# A helical minibinder against a Bradyrhizobium DUF1476 protein

A phenylalanine stood out on one helix of the target, its aromatic ring flanked by glutamates and arginines. The target was a DUF1476 domain-containing protein from Bradyrhizobium sp., and the binder was a 90-residue helical miniprotein. All structures and binding outcomes here were computed predictions, and none was measured.

Target sequence: MRDRAERYADNKARRHGTMTTLDKRENAFEAEFAHQEELKFRARERAVRNLAIWAAGRLGKAGDALDAYARDVVDADITSPAIDATIKRVAEVLAPHGIGEKEIRRMMDRLMSAADLELRSPGQPSS

Starting binder: MSILLLAILRNVLESLFLLKEVEEGNKGLSENFKKAAEELKKELEEIAEEVKKELKKGEPDKEAAEDIYIRERKVQEDIMAEIKRLEEAQ

Computed backbone of the complex, before any changes:
């Protein structure tokens, strides 16, 4: 499948060279899709961080212990194939406190919505 | 830049997981689906290697990351099309 890598290399060379109006328009659409993908990634990691902070608070963690827990949860989520793994990770530590996956998923949904709103409209006040 | 590369890597992992779940959940998969799934997995693995190589650079090239993303997005579309065909055959 080296042909596809060679096609990508050829496209890269064309992007650094002379570009037509159509090439500029296509690149703008592709850049916008990539930007939206970056926003989606950042929104999930912001939401996961806030979920971890919330969970740490229920565990009685503060200061450096809270920051370390939040960092560990975010780092694990970055390489996770699905959010379910992160929710189960948090649920394992919150189960002794009577908090299950259903409540954690509801909190995560709220945090995702908040993060999406904040990141997709930077510099504009919320109504 | 590095955010896009990380996003691509996660998408690849999610897609590989999805294909694994579909194959484990369907005992009598057609030979056409099995062949398509194997090629898609190979493409996903190649994309993951390209992402890892780009991440190892001190300053990943933004245009290279965008090119990898376009390829990964096409693979995702192909995966969803194959799953849709499988679901419609049921």
């Amino acid at each position: 499948m080296r042909d596809r890598a060679e096609r990508y290399a050829d496209n890269k060379a064309r992007r650094h060279g002379t570009m037509t109006t159509l090439d500029k328009r296509e690149n703008a659409f592709e850049a916008e899709f990539a930007h939206q993908e970056e926003l989606k990634f950042r929104a999930r990691e912001r939401a996961v961080r806030n979920l971890a902070i919330w969970a740490a608070g229920r565990l009685g963690k503060a200061g450096d212990a809270l920051d370390a827990y939040a960092r560990d949860v975010v780092d694990a989520d970055i390489t996770s194939p699905a959010i379910d793994a992160t929710i189960k990770r948090v649920a394992e530590v919150l189960a002794p406190h009577g908090i299950g996956e259903k409540e954690i998923r509801r909190m995560m949904d709220r945090l995702m919505s908040a993060a999406d709103l904040e990141l997709r409209s930077p510099g504009q006040p919320s109504s | 830049m590095s955010i896009l590369l990380l996003a691509i890597l996660r998408n690849v992992l999610e897609s590989l997981f999805l294909l694994k779940e579909v194959e484990e959940g369907n005992k009598g998969l057609s030979e056409n689906f099995k062949k398509a799934a194997e090629e898609l997995k190979k493409e996903l693995e190649e994309i993951a290697e390209e992402v890892k190589k780009e991440l190892k650079k001190g300053e990943p090239d933004k245009e290279a990351a965008e090119d990898i993303y376009i390829r990964e997005r096409k693979v995702q579309e192909d995966i969803m099309a194959e799953i849709k065909r499988l679901e419609e055959a049921q």

That phenylalanine, target F41, met I3, L6, A7 and R10 on binder helix 1. Binder helix 3 lay against target E30, F33, A34 and E37. Each variant was made from and compared with the reference, meaning the best design so far.

## Helix 1 beside target E37

The first variant was N11Q/E46D/A64H. Binder N11 had hydrogen-bonded to target E37, while E46 on helix 2 and A64 on helix 3 had no lasting target contact. For this variant, predicted binding deteriorated. No reliable complex emerged. The longer glutamine may have misplaced the hydrogen-bonding amide, but the mutations were not separated.

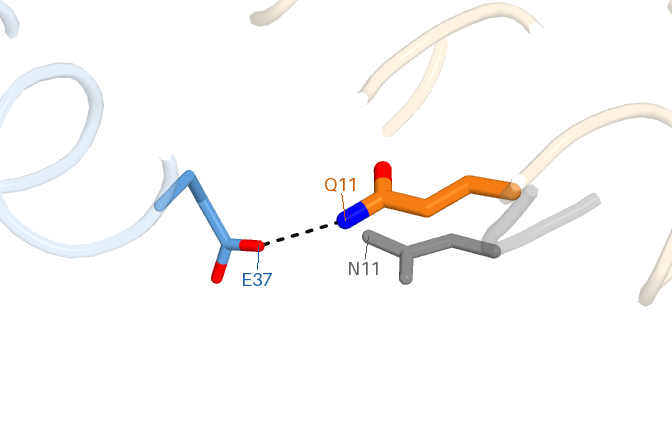
N11Q beside target E37, with the old side chain gray, the new one orange and target residues blue. Throughout, dashed lines are the polar contacts of just the one model drawn; the description keeps to bonds found in a majority of the models.

L4M/E43Y/E46D changed binder L4, which had rested against target A34, E37 and E38, and two helix 2 residues outside the interface. The substitutions greatly reduced predicted affinity. The binder could not be placed with confidence, leaving no contacts to show which mutation mattered.

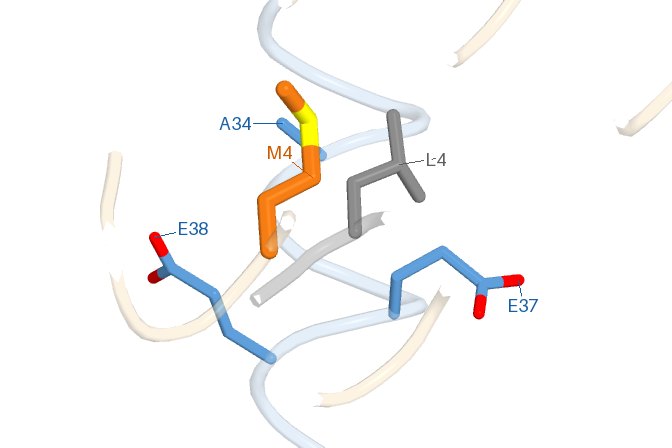
L4M with target A34, E37 and E38.

L4Y/I70M altered the same leucine along with binder I70, which had leaned on target E30 from helix 3. Binding-wise, the variant was predicted to be severely impaired. Its position on the target was uncertain. Tyrosine may have been too bulky for the leucine's place, although I70M could also have contributed.

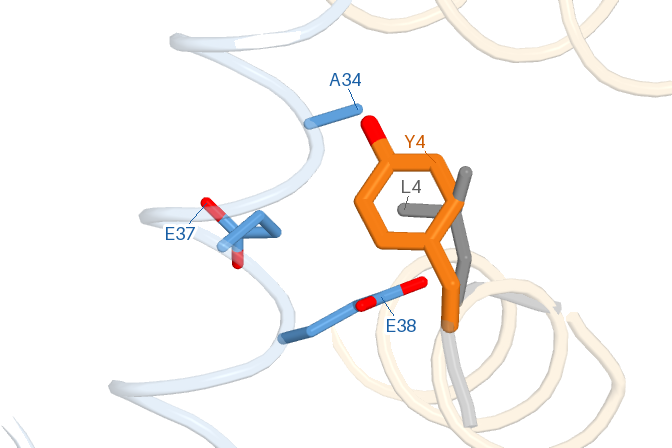
L4Y laid onto the earlier pose, with target A34, E37 and E38.

L4M alone then replaced the leucine lying against target A34, E37 and E38. For this variant, modelled binding deteriorated sharply, again without a dependable pose. L4M was thus sufficient to account for the loss in L4M/E43Y/E46D. Since methionine is also hydrophobic, the site probably favored leucine's compact, branched shape.

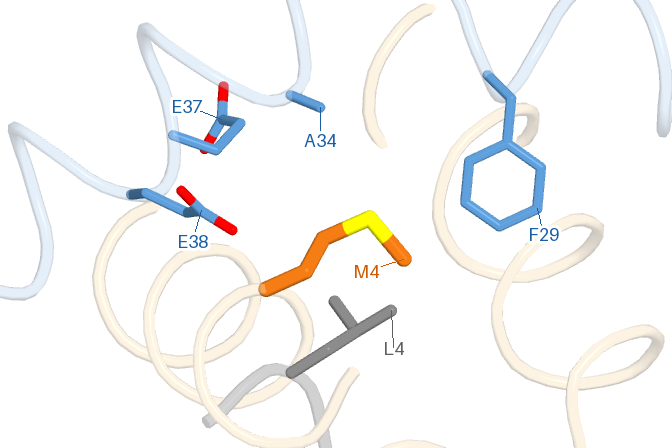
L4M with target F29, A34, E37 and E38.

## Helix 3 beside target F33

Y69F/I70N changed neighbors on binder helix 3. Y69 had covered target F33, A34 and E37, and I70 had met target E30. The substitutions enhanced predicted affinity, and this variant became the reference. F69 kept the tyrosine's partners, while N70 only grazed E30. The pose shifted, parting binder I3 from target F41 and binder L4 from target E37. Removing the hydroxyl may have made the ring easier to bury, but neither mutation was tested alone.

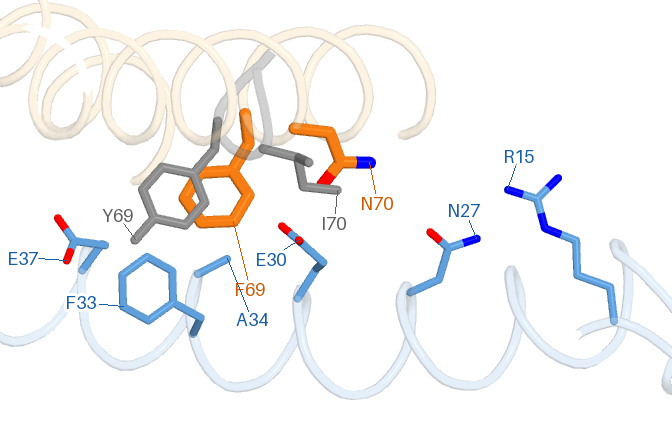
Y69F/I70N with target residues including E30, F33, A34 and E37.

## The target loop around P81

E14D shortened a binder helix 1 residue that had formed a salt bridge with target R44 and rested on target P81. Binding-wise, the variant was predicted to be improved, and it became the reference. D14 only brushed target R44, P81 and A82. In the shifted pose, binder R10 traded salt bridges with target E45 and D77 for hydrogen bonds to the side chain and backbone of target S80, and binder F17 settled on target A82. The gain plausibly came from this new seating against the loop.

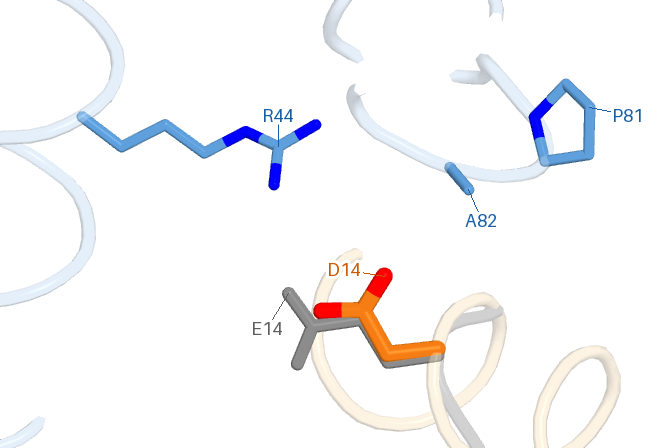
E14D with target R44, P81 and A82, the old binder laid onto the new pose.

F17L replaced the binder ring that now lay on target A82. For this variant, computed binding deteriorated greatly. L17 scarcely reached A82, the pose moved, and binder R10 lost its hydrogen bond to the target S80 side chain. Binder I3, R10 and L13 regained contacts with target F41, D77 and P81, respectively, without making up the loss. The larger ring probably helped hold helix 1 against the loop.

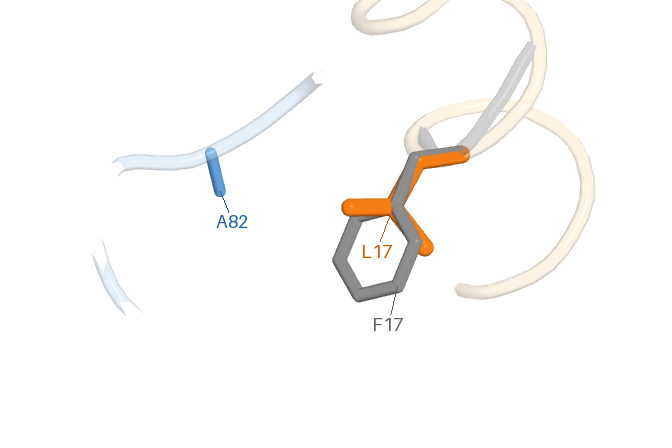
F17L with target A82, the old binder laid onto the new pose.

## The central face around target F41

I3E put an acid near the start of binder helix 1, where isoleucine had contacted target E38 and R42. The substitution strongly reduced predicted affinity. No trustworthy pose was found. Although glutamate could in principle pair with R42, repulsion from E38 and lost nonpolar surface may have outweighed that attraction.

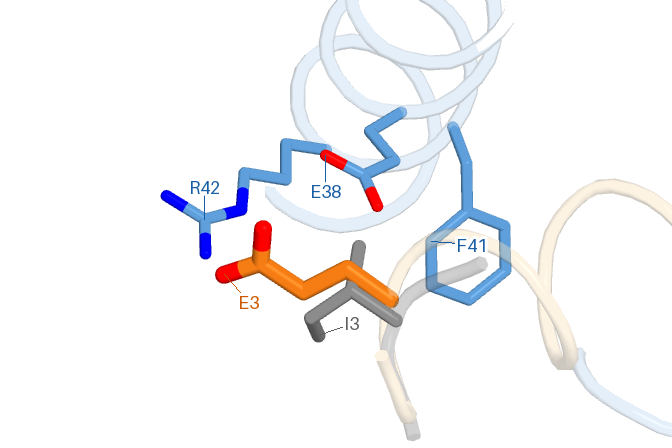
I3E laid onto the earlier pose, with target E38, F41 and R42.

F69V exchanged the helix 3 ring that had spanned target F33, A34 and E37. Binding-wise, the variant was predicted to be badly impaired, and its placement was unresolved. Both tyrosine and phenylalanine had covered this patch, so valine was probably too short, besides being less suited to a helix.

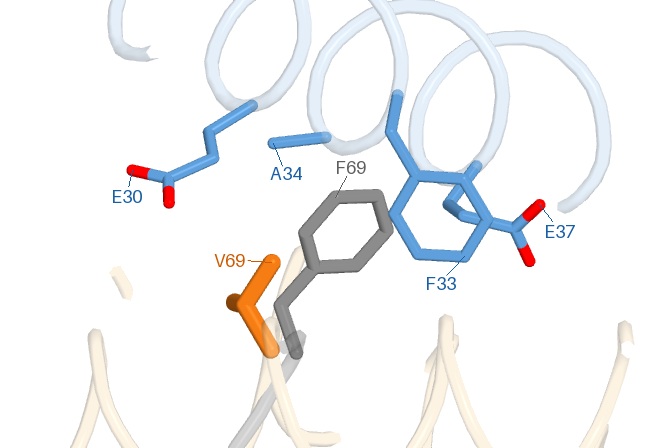
F69V with target E30, F33, A34 and E37.

R10Q/K35W/E46Q combined a helix 1 mutation with two at noncontacting helix 2 positions. Binder R10 had lain along target F41 and R44, despite the latter's like charge, and hydrogen-bonded to target S80 and the backbone of D77, S80 and P81. For this variant, expected binding deteriorated steeply. There was no reliable complex to inspect. Glutamine likely could not span arginine's network, though the other mutations may have shared responsibility.

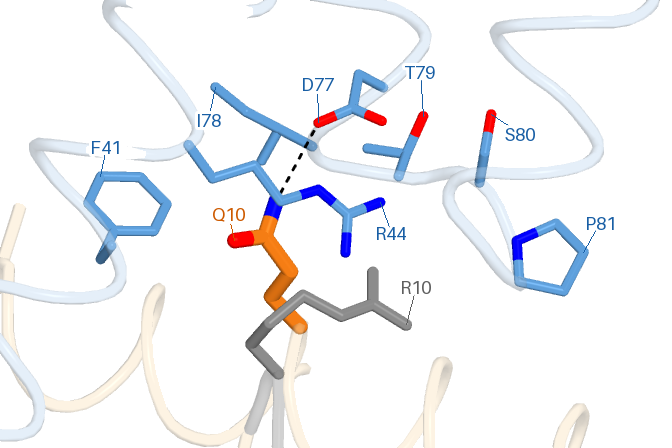
R10Q with target F41, R44 and D77 through P81.

L13I/E39W changed binder L13, which had touched target T79, and binder E39, which had no steady partner from its place on helix 2. The substitutions greatly reduced computed affinity. The pose shifted, with I13 touching target T79 and P81 and W39 remaining off the interface. These contacts did not explain the loss.

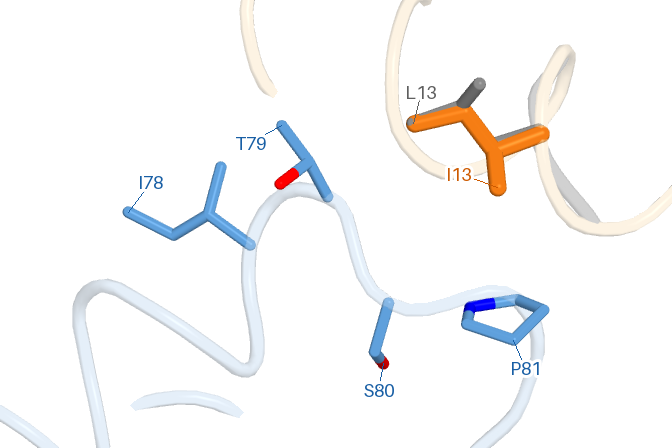
L13I with target I78 through P81, the old binder laid onto the new pose.

R10D reversed the charge of the binder arginine that had linked target F41 and R44 to the loop. Binding-wise, the variant was modelled as severely impaired, with no settled pose. Aspartate is short and its side chain cannot donate hydrogen bonds to backbone carbonyls. Together with the glutamine variant, this suggested a need for arginine's reach and multiple donors.

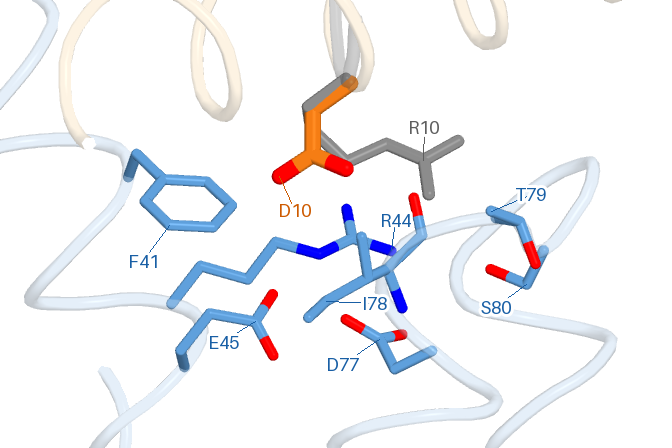
R10D laid onto the earlier pose, with target residues including F41, R44, E45, D77 and S80.

I3Y/L6I/D14Y lay entirely on binder helix 1. I3 had met target E38 and R42, L6 had met target F41, and D14 had skimmed target R44, P81 and A82. For this variant, predicted binding deteriorated greatly. The arrangement of the complex was uncertain. Bulky tyrosines or altered branching beside F41 could have disturbed the fit, but no single cause was isolated.

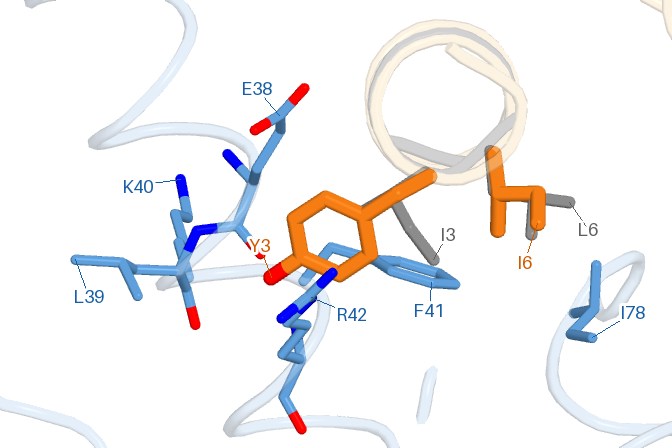
I3Y/L6I laid onto the earlier pose, with target E38 through R42 and I78.

L6F/N11D altered the binder leucine on target F41 and the asparagine bonded to target E37. The substitutions sharply reduced expected affinity, and no credible pose remained. Aspartate would put a negative charge beside E37 in place of a donor, while phenylalanine might crowd F41. Either could have been responsible.

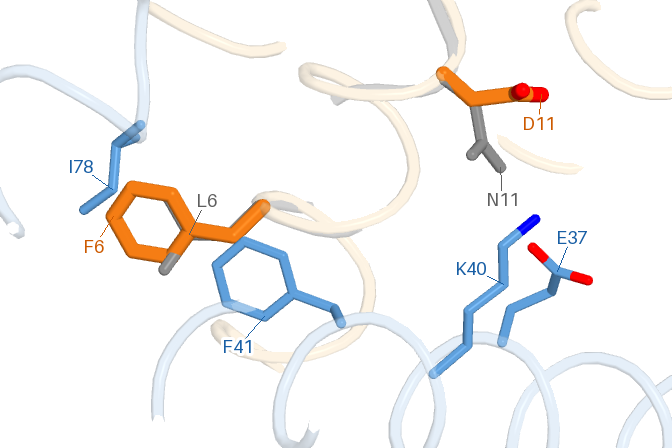
L6F/N11D laid onto the earlier pose, with target E37, K40, F41 and I78.

## Helix 3 beside target E30

N70T swapped one small polar residue for another where the binder had only grazed target E30. Binding-wise, the variant was predicted to be essentially unchanged, and the reference kept N70. Threonine made equally faint contact, suggesting that neither side chain contributed much.

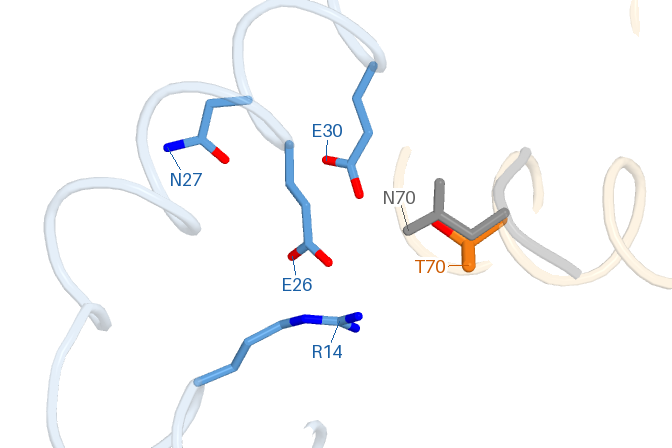
N70T with target R14, E26, N27 and E30.

E66R/N70I/K74I changed successive turns of binder helix 3. E66 and K74 had lacked steady target contacts, and N70 had lightly touched target E30. For this variant, predicted binding improved, making it the reference. R66 lay against target E30 and A31, and I70 against target N11 and E30. I74 nestled against target R4, R7 and Y8, with a backbone hydrogen bond to R7.

New salt bridges also joined binder E43 to target R4, and binder D67 to target K12 and R15. Removing lysine's charge may have let this basic stretch of the target approach, while arginine may have suited E30 better than glutamate had. The gain could be credited only to the combination.

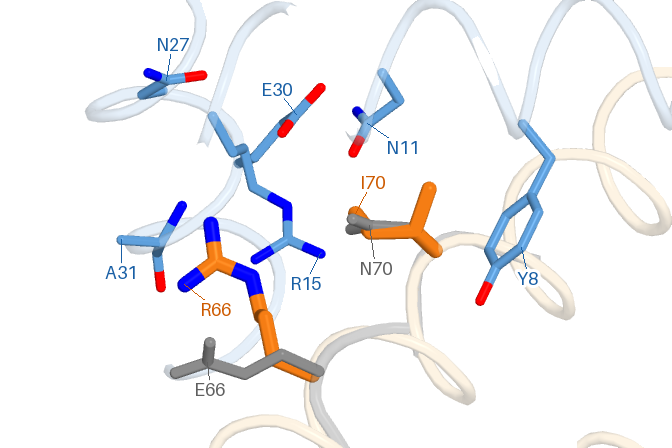
E66R/N70I with target Y8, N11, R15, N27, E30 and A31, the old binder laid onto the new pose.

## The whole interface

That last reference was the best design overall, with a confidently modelled interface and far better predicted binding than the start. It carried E14D/E66R/Y69F/K74I, position 70 having returned to isoleucine.

Final binder: MSILLLAILRNVLDSLFLLKEVEEGNKGLSENFKKAAEELKKELEEIAEEVKKELKKGEPDKEAARDIFIRERIVQEDIMAEIKRLEEAQ

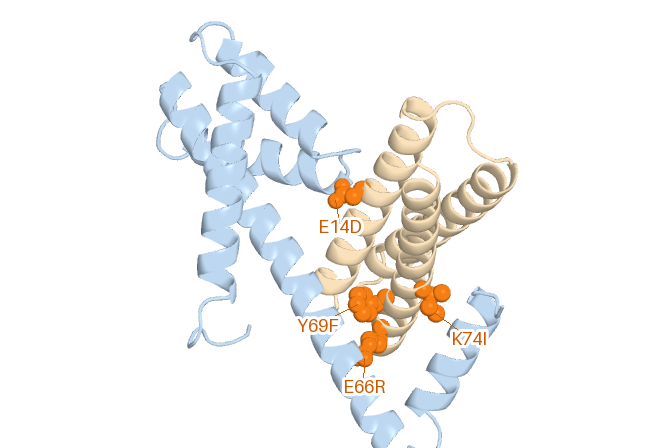
The final complex, with the target pale blue, the binder pale orange and side chains that differ from the start as orange spheres.

On binder helix 1, the predictions favored compact nonpolar residues, I3, L4, L6 and A7, against the target helix from A34 to R42, with binder N11 donating a hydrogen bond to target E37. Toward the target loop, they favored arginine at 10 reaching S80, leucine at 13 beside T79 and an aromatic ring at 17 on A82. Position 14 did best as the shorter acid, which formed a salt bridge with target R44 in the final model.

On helix 3, they favored phenylalanine at 69 over target F33 and, as a group, arginine at 66 with isoleucines at 70 and 74. Binder acids E43, D67, E77 and D78 complemented the target's basic N-terminal stretch.

The predictions argued against acids at binder positions 3 and 10, smaller aliphatic residues at 17 and 69, and methionine at 4. Replacements at 6, 11 and 13 fared poorly too, though they were tried only in combinations. At the core of this interface, hydrophobicity alone appeared insufficient, and side-chain length and shape had to match as well.